Client: The target is bacterial ribosomal RNA small subunit methyltransferase E.

Target sequence: MQLFYNSEITANTQQFTFNKIESKHLVRVLRKKENDKIFITNGFGQLFTSEIIIASDKKCLVKIINVEYTQKPWNYYLHIAIAPTKLNDRFEWFLEKATEIGIDEITPIICEHSERKIVKQERMEKIIHSAAKQSLKFHFPKLNNYKTFNQFIKSDFNGQLFIAHCEEVEKKTLKSELKPSTKITVLIGPEGDFSIKEIKQSLEHKFIPVSLGQSRLRTETAGIVAVHSVAFINE

Starting minibinder: NLTEEQKRLIKEIERILRRIKNSSDGIPFLIKELKKVIKSGSGGGKREKKLIRAIIVLIEQIERERRNLRRVIEELAAQ

Predicted structure:
């Protein structure tokens, strides 16, 4: 199934026009013709079956012939706040794989030991949307604007709150602390880890320090281990 | 400073406006296609009716969105 995405389509939409880029792809690359079916999600749990009315490589027009209301395939709400990696490809790998596994919210956080302080929102959204479409997700994760650690930690939190760090102090594992079927927020630090000040602040805001296992992990790997741990306990 | 409800309503207005634009931009394209069918004389039956129906659906869709826009603007004004 080839899945298209548009956040503007609603259950009341009867006809929809693809933009020039998607219209060219549909007509020139995919060789779609009038009466061919096109599947579209709005990323909010709705799957639209559409039928091509005009197969134009500039303005491909479809009519909506069915709307399906879908349930999210995972029964938890996971928010990962993660430091962007130095190398962009590693961060994009995290975004892609987290989306494939199942995640609800992602916030890039700029930490004291972060090497990269600037993040390109539009590029990250493209990676997430591509991964969601490829894995046939109809509920897309929310990508927040990046924040500093200090800005993020002052948010209102509920549910289970964890900070994963490498400091040599006694910590319980994420495995032992996770409870199923809840809202979960996990902080994942940069390659240089969270600072002592940042760890203290997280504790003041009720975050529980955890380890992700015996081995030291790269940031992007730690992110995926956290995502999978939540998915696994909720199977 | 905007409240969270005001922010939500403004975002909804922006989404409605984008849907109106999407529908509006489709009408000239459909008229261009309809003109071709009429000039050719070969498609006057089913294809002509299909294009006319598609134009009418877009007009009706725009009308519904304009009513929806009015409701949301009124809700924002009541904040």
């Amino acid at each position: 199934m080839q899945l298209f995405y548009n956040s503007e389509i609603t259950a009341n939409t009867q006809q929809f026009t693809f933009n020039k880029i998607e219209s060219k792809h549909l007509v020139r690359v995919l060789r779609k013709k009038e009466n061919d079916k096109i599947f579209i999600t709005n990323g909010f749990g709705q799957l639209f079956t559409s039928e091509i009315i005009i197969a134009s490589d500039k303005k491909c027009l479809v009519k909506i012939i069915n709307v399906e209301y879908t349930q999210k395939p995972w029964n938890y709400y996971l928010h990962i706040a993660i430091a962007p990696t130095k190398l962009n490809d590693r961060f994009e790998w995290f975004l892609e794989k987290a989306t494939e596994i199942g995640i609800d919210e992602i916030t890039p956080i700029i930490c004291e030991h972060s090497e990269r302080k600037i993040v390109k929102q539009e590029r990250m959204e493209k990676i997430i949307h591509s991964a969601a479409k490829q894995s046939l997700k109809f509920h897309f994760p929310k990508l927040n604007n990046y924040k500093t650690f200090n800005q993020f930690i002052k948010s209102d939190f509920n549910g289970q709150l964890f900070i994963a760090h490498c400091e040599e102090v006694e910590k319980k594992t994420l495995k032992s602390e996770l409870k199923p079927s809840t809202k979960i927020t996990v902080l994942i630090g940069p390659e240089g880890d969270f600072s002592i000040k940042e760890i203290k602040q997280s504790l003041e805001h009720k975050f529980i320090p955890v380890s992700l296992g015996q081995s030291r992990l790269r940031t992007e790997t730690a992110g995926i281990v956290a995502v999978h741990s939540v998915a696994f306990i909720n199977e | 400073n905007l409240t969270e409800e005001q922010k939500r309503l403004i975002k909804e207005i922006e989404r409605i406006l984008r849907r109106i634009k999407n529908s509006s931009d489709g009408i000239p394209f459909l008229i261009k296609e309809l003109k071709k069918v009429i000039k050719s004389g070969s498609g006057g039956g089913k294809r002509e009716k299909k294009l006319i129906r598609a134009i009418i659906v877009l007009i009706e869709q725009i009308e519904r969105e304009r009513r929806n826009l009015r409701r949301v603007i009124e809700e924002l004004a009541a904040q």

Consultant: All structures and binding effects here come from computed models of the complex, not from measurements.

Client: What does p.Phe29Tyr/p.Glu33Arg/p.Leu58Tyr do to the binder?

Consultant: It is predicted to strengthen binding and becomes the parent. On helix 2, Leu58 only grazes target Gln15, whereas Tyr58 lies against target Gln15, Phe16 and Leu61 and hydrogen-bonds to Thr17. A ring with a hydroxyl seems to suit this partly polar strand surface. On helix 1, Tyr29 adds a hydrogen bond to target Ser56, and Arg33 reaches target Ile54. No single mutation can take the credit.

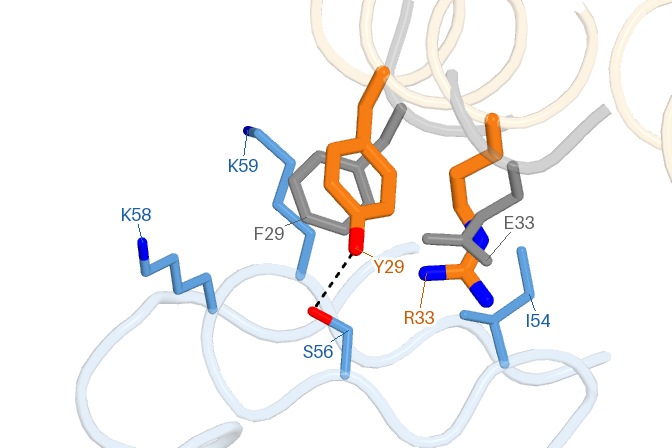
Binder p.Phe29Tyr/p.Glu33Arg near target Ile54, Ser56 and Lys59, with old side chains gray, new ones orange and target residues blue. In every panel, a dashed line is a polar contact in that particular model; the discussion ignores those that don't recur across predictions.

Client: And p.Gly26Met/p.Tyr29Phe?

Consultant: Predicted affinity falls, so the parent stays. On helix 1, Met26 meets target Thr17 and Lys59, where glycine has no lasting contact. However, Phe29 loses target Ser56, and binder Arg19 and Asn22 lose their hydrogen bonds to the target backbone. The added bulk may displace the helix.

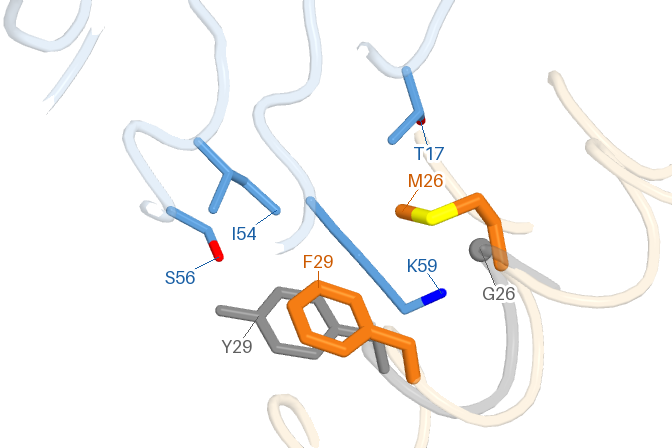
Binder p.Gly26Met/p.Tyr29Phe beside target Thr17, Ser56 and Lys59.

Client: How does p.Arg15Val/p.Gln61Glu fare?

Consultant: Predicted affinity is far lower. Val15 gives up a faint contact with target Ser7 and Glu8. Glu61 keeps the hydrogen bonds to the backbone of target Gln14 and Gln15 but no longer rests against Gln14, and binder Tyr58 loses target Phe16. Placing a charge against that backbone may be costly.

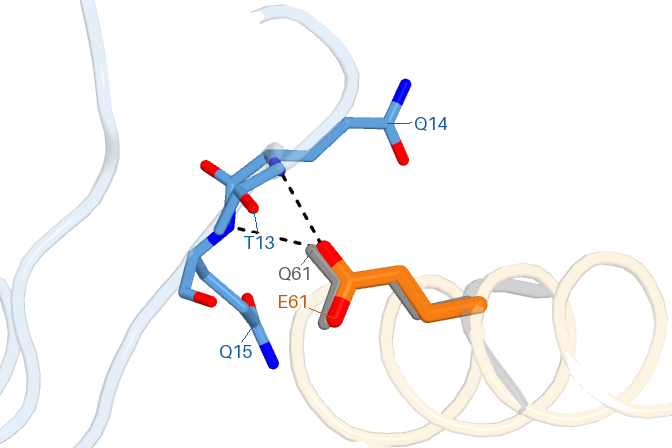
Binder p.Gln61Glu with target Thr13, Gln14 and Gln15.

Client: What about p.Arg19Lys/p.Asn22Leu/p.Leu30Tyr?

Consultant: This variant is predicted to weaken binding. Lys19 hydrogen-bonds to target Thr10 instead of the Glu8 backbone, and Leu22's nonpolar side chain cannot keep the bond to the target Thr17 backbone. Tyr30 gains bonds to target Thr17 and Lys59, but binder Arg33 and Lys50 lose target Ile54 and Ile53, respectively. The gains apparently fail to cover the losses.

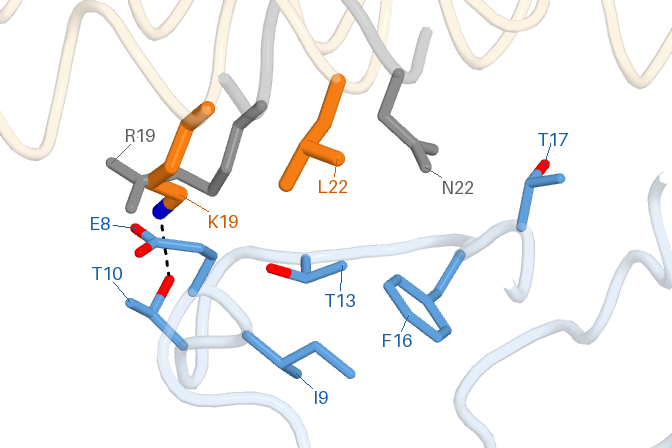
Binder p.Arg19Lys/p.Asn22Leu near target Glu8, Thr10 and Thr17.

Client: What happens with p.Arg19Pro/p.Tyr29Leu/p.Ala54Val?

Consultant: Predicted affinity falls sharply. The binder adopts another pose, with Leu29 against target Glu170 and Lys171, and Val54 lacking alanine's backbone hydrogen bond to target Gln15. Proline may distort helix 1 and valine may crowd helix 2's contact, but the move obscures individual effects.

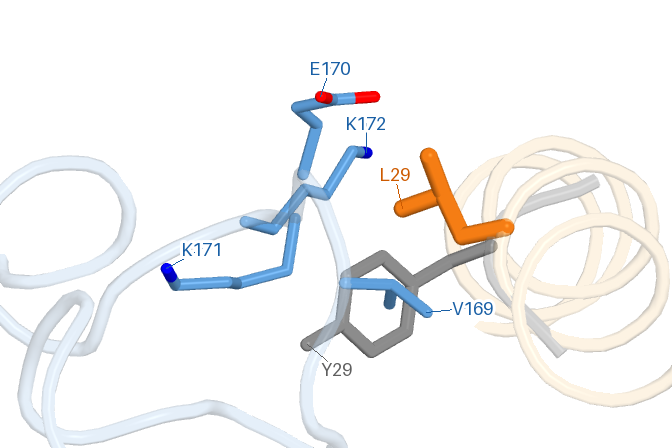
Binder p.Tyr29Leu near target Glu170 and Lys171, with the old binder laid onto the new pose.

Client: And p.Arg15Lys/p.Arg19Trp?

Consultant: The pair is predicted to weaken binding greatly. Lys15 leans on target Glu8, while Trp19 keeps the Glu8 backbone bond and spreads over target Ile9, Thr13 and Phe16. Binder Arg18 loses its close fit against target Glu8, and binder Lys50 its bond to the target Ile53 backbone. These contacts do not readily explain so large a drop.

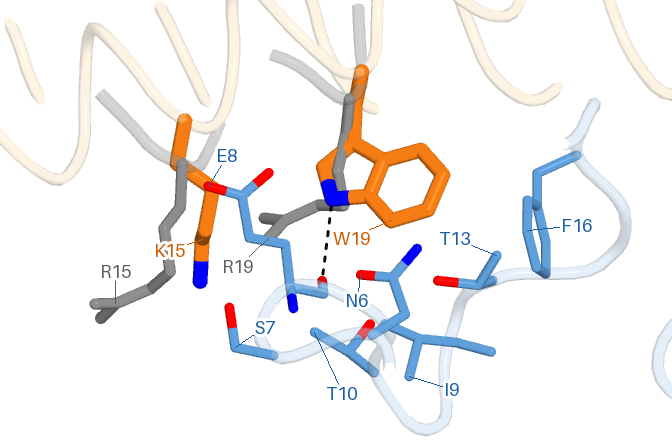
Binder p.Arg15Lys/p.Arg19Trp with target Glu8, Ile9, Thr13 and Phe16.

Client: How does p.Arg15Ser/p.Arg33Gln/p.Lys50Ile compare?

Consultant: Predicted affinity is about the same, and the parent stays. Ser15 only brushes target Glu8, Gln33 loses target Ile54, and Ile50 gives up lysine's salt bridge to target Glu34 and bond to the Ile53 backbone. Those contacts appear dispensable, perhaps because water competes for the polar ones.

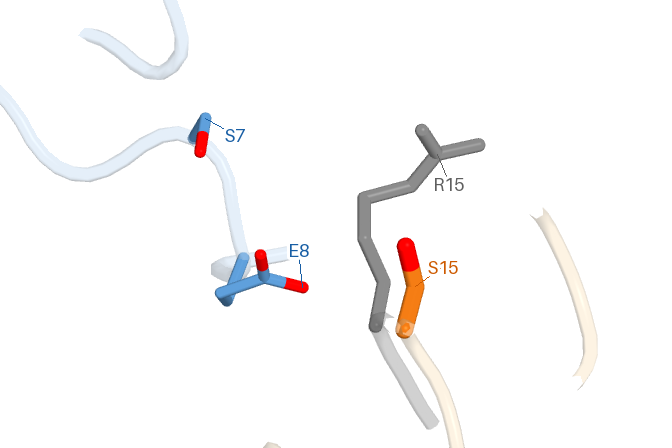
Binder p.Arg15Ser beside target Ser7 and Glu8.

Client: What of p.Asn22Asp/p.Lys50Ile?

Consultant: Predicted affinity hardly moves, and neither mutation is kept. Ile50 again drops the salt bridge, and Asp22 loses the bond to the target Thr17 backbone. Neither interaction looks essential, although opposing effects could cancel.

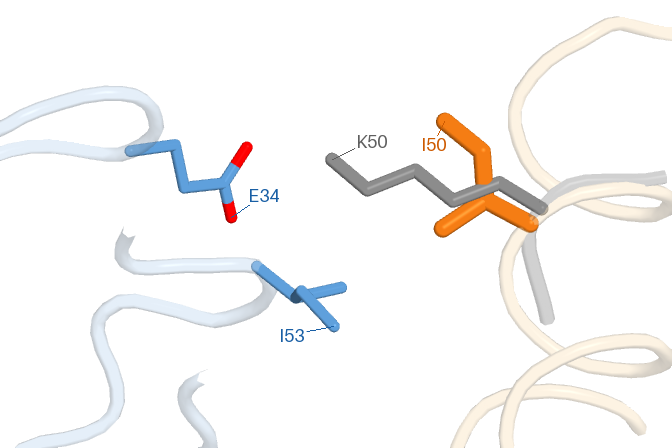
Binder p.Lys50Ile near target Glu34 and Ile53.

Client: And p.Arg15Asn/p.Tyr29Glu?

Consultant: Here predicted affinity is lower. Asn15 has no lasting target contact, and Glu29 keeps target Lys59 but loses Ser56. Despite their opposite charges, binder Glu29 and target Lys59 form no salt bridge, suggesting that this loop prefers a broad ring.

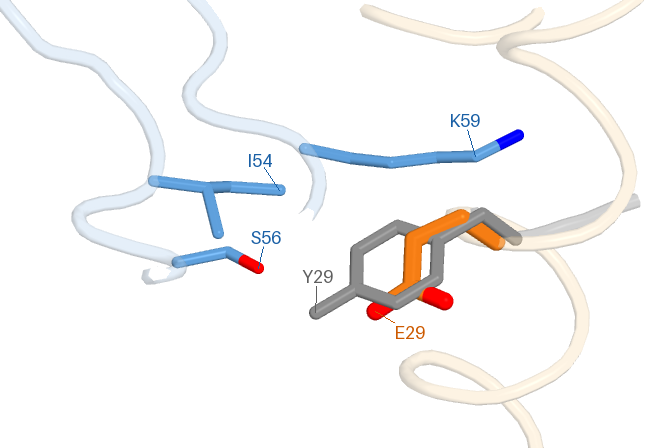
Binder p.Tyr29Glu with target Ile54, Ser56 and Lys59.

Client: What does p.Tyr29Phe/p.Ser42Lys do?

Consultant: Predicted affinity rises, making this variant the parent. Phe29 gives up the hydrogen bond to target Ser56 but nestles against Ile54 as well as Ser56 and Lys59, plausibly a better hydrophobic fit. Binder position 42, in a loop, has no stable target contact before or after, though an effect of its new charge cannot be excluded.

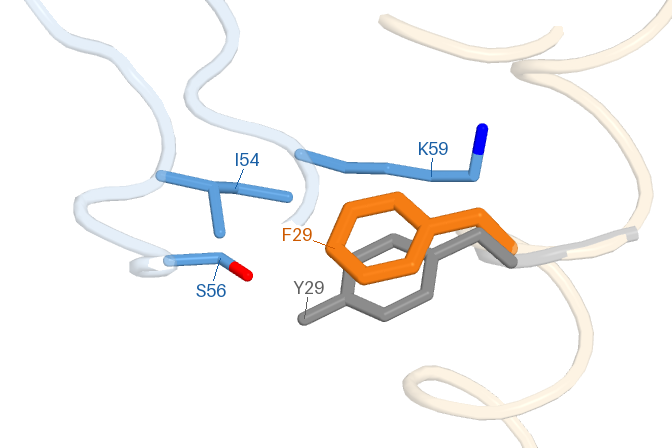
Binder p.Tyr29Phe beside target Ile54, Ser56 and Lys59.

Client: On that parent, what about p.Arg15Ser/p.Gly26Met/p.Ile31Thr?

Consultant: Predicted affinity is much lower. Ser15 hydrogen-bonds to target Glu8 instead of the Ser7 backbone, and binder position 31 stays off the interface. Met26 meets target Thr17 and Lys59, while binder Asn22 loses its bond to target Thr17 and binder Phe29 loses target Ile54.

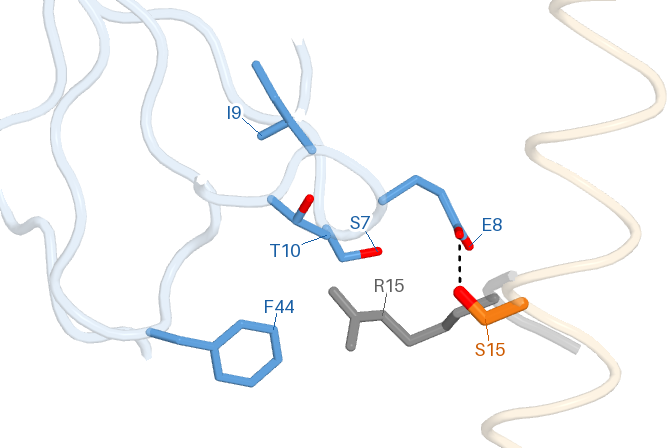
Binder p.Arg15Ser near target Ser7, Glu8 and Ile9.

Client: And p.Gly26Met/p.Val37Ala?

Consultant: It is predicted to weaken binding markedly. Neither valine nor alanine at binder position 37 engages the target. Met26 takes the same spot, Asn22 again loses its bond, and Phe29 parts from both target Ile54 and Ser56.

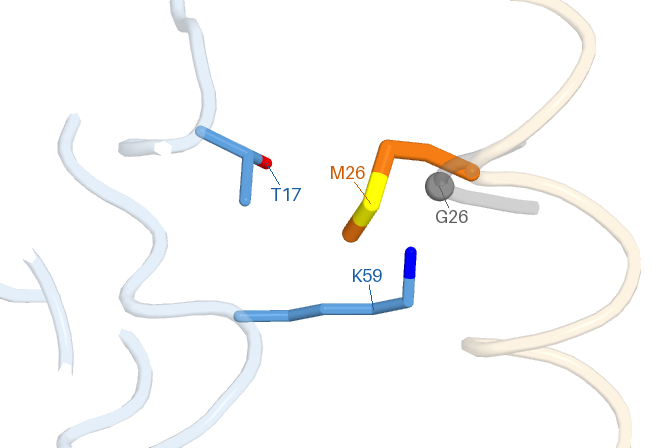
Binder p.Gly26Met with target Thr17 and Lys59.

Client: How about p.Gly26Met/p.Arg53Glu?

Consultant: Predicted affinity falls steeply. The charge reversal on helix 2 involves no direct target contact. Met26 again lies against target Thr17 and Lys59, binder Arg19 and Asn22 lose their bonds to the target backbone, and Phe29 leaves target Ile54.

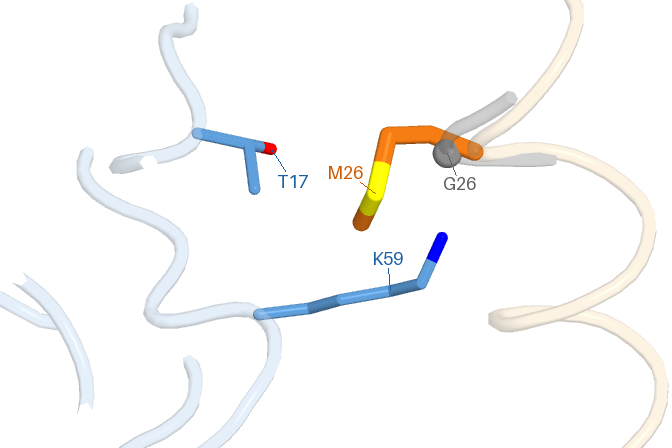
Binder p.Gly26Met beside target Thr17 and Lys59.

Client: What happens with p.Ser23Asp/p.Gly26Met?

Consultant: Predicted affinity is far lower than the parent's. Position 23 on helix 1 stays clear of the target with either residue. Met26 makes the same contacts, while Asn22 loses target Thr17 and Phe29 loses target Ile54 and Ser56.

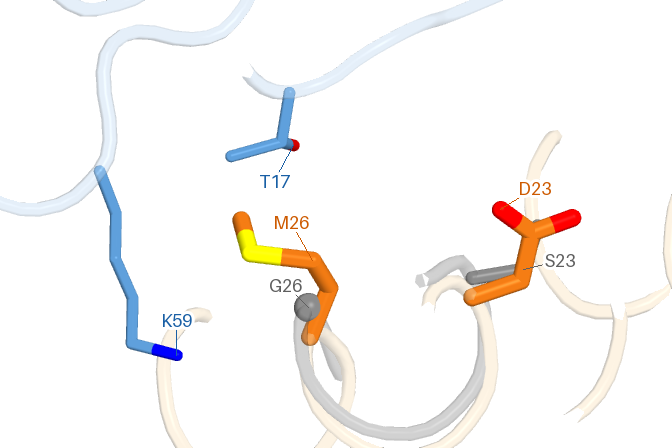
Binder p.Ser23Asp/p.Gly26Met near target Thr17 and Lys59.

Client: And p.Gly26Met/p.Ser40Lys?

Consultant: This too is predicted to weaken binding greatly. Binder Lys40, like serine, finds no target partner, and the same losses recur at binder Asn22 and Phe29. Met26 never appears alone, but the pattern across different companions suggests that it props helix 1 away from the target.

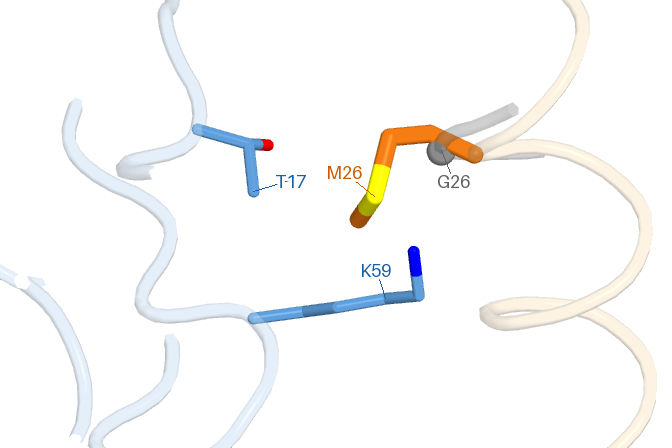
Binder p.Gly26Met alongside target Thr17 and Lys59.

Client: Which design is best overall?

Consultant: The parent carrying p.Glu33Arg/p.Ser42Lys/p.Leu58Tyr, with its original Phe29 restored. Its predicted affinity is higher than the starting design's, and its interface is modelled with confidence.

Final sequence: NLTEEQKRLIKEIERILRRIKNSSDGIPFLIKRLKKVIKSGKGGGKREKKLIRAIIVYIEQIERERRNLRRVIEELAAQ

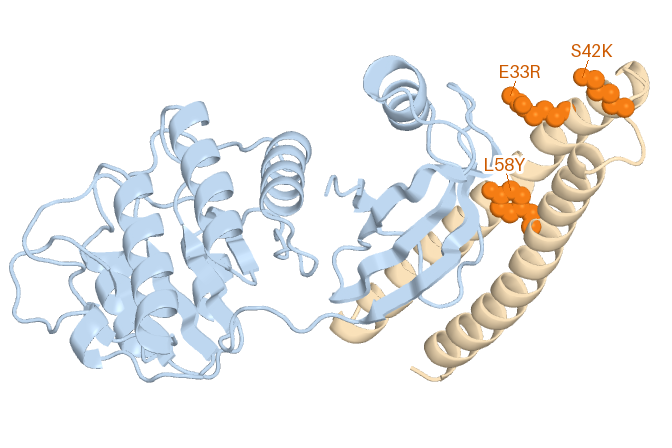
The whole final complex, with the target pale blue, the binder pale orange and side chains that differ from the start as orange spheres.

Client: What does this target want from a binder?

Consultant: The predictions favor an aromatic ring on each helix: Phe29 against target Ile54, Ser56 and Lys59, and Tyr58 against target Gln15, Phe16 and Leu61, with its hydroxyl bonding to Thr17. Around these, they favor Arg19 beside target Glu8, a small Ala54, and a neutral Gln61 bonding to the backbone of target Gln14 and Gln15. Binder Asn22, Arg33 and Lys50 appear more tolerant.

They also favor keeping glycine at binder position 26. The substitutions to avoid are methionine there, proline or tryptophan at 19, and glutamate at 29 or 61, though each is inferred from combined mutations. In these models, an added contact is no gain if it unsettles the ones around it.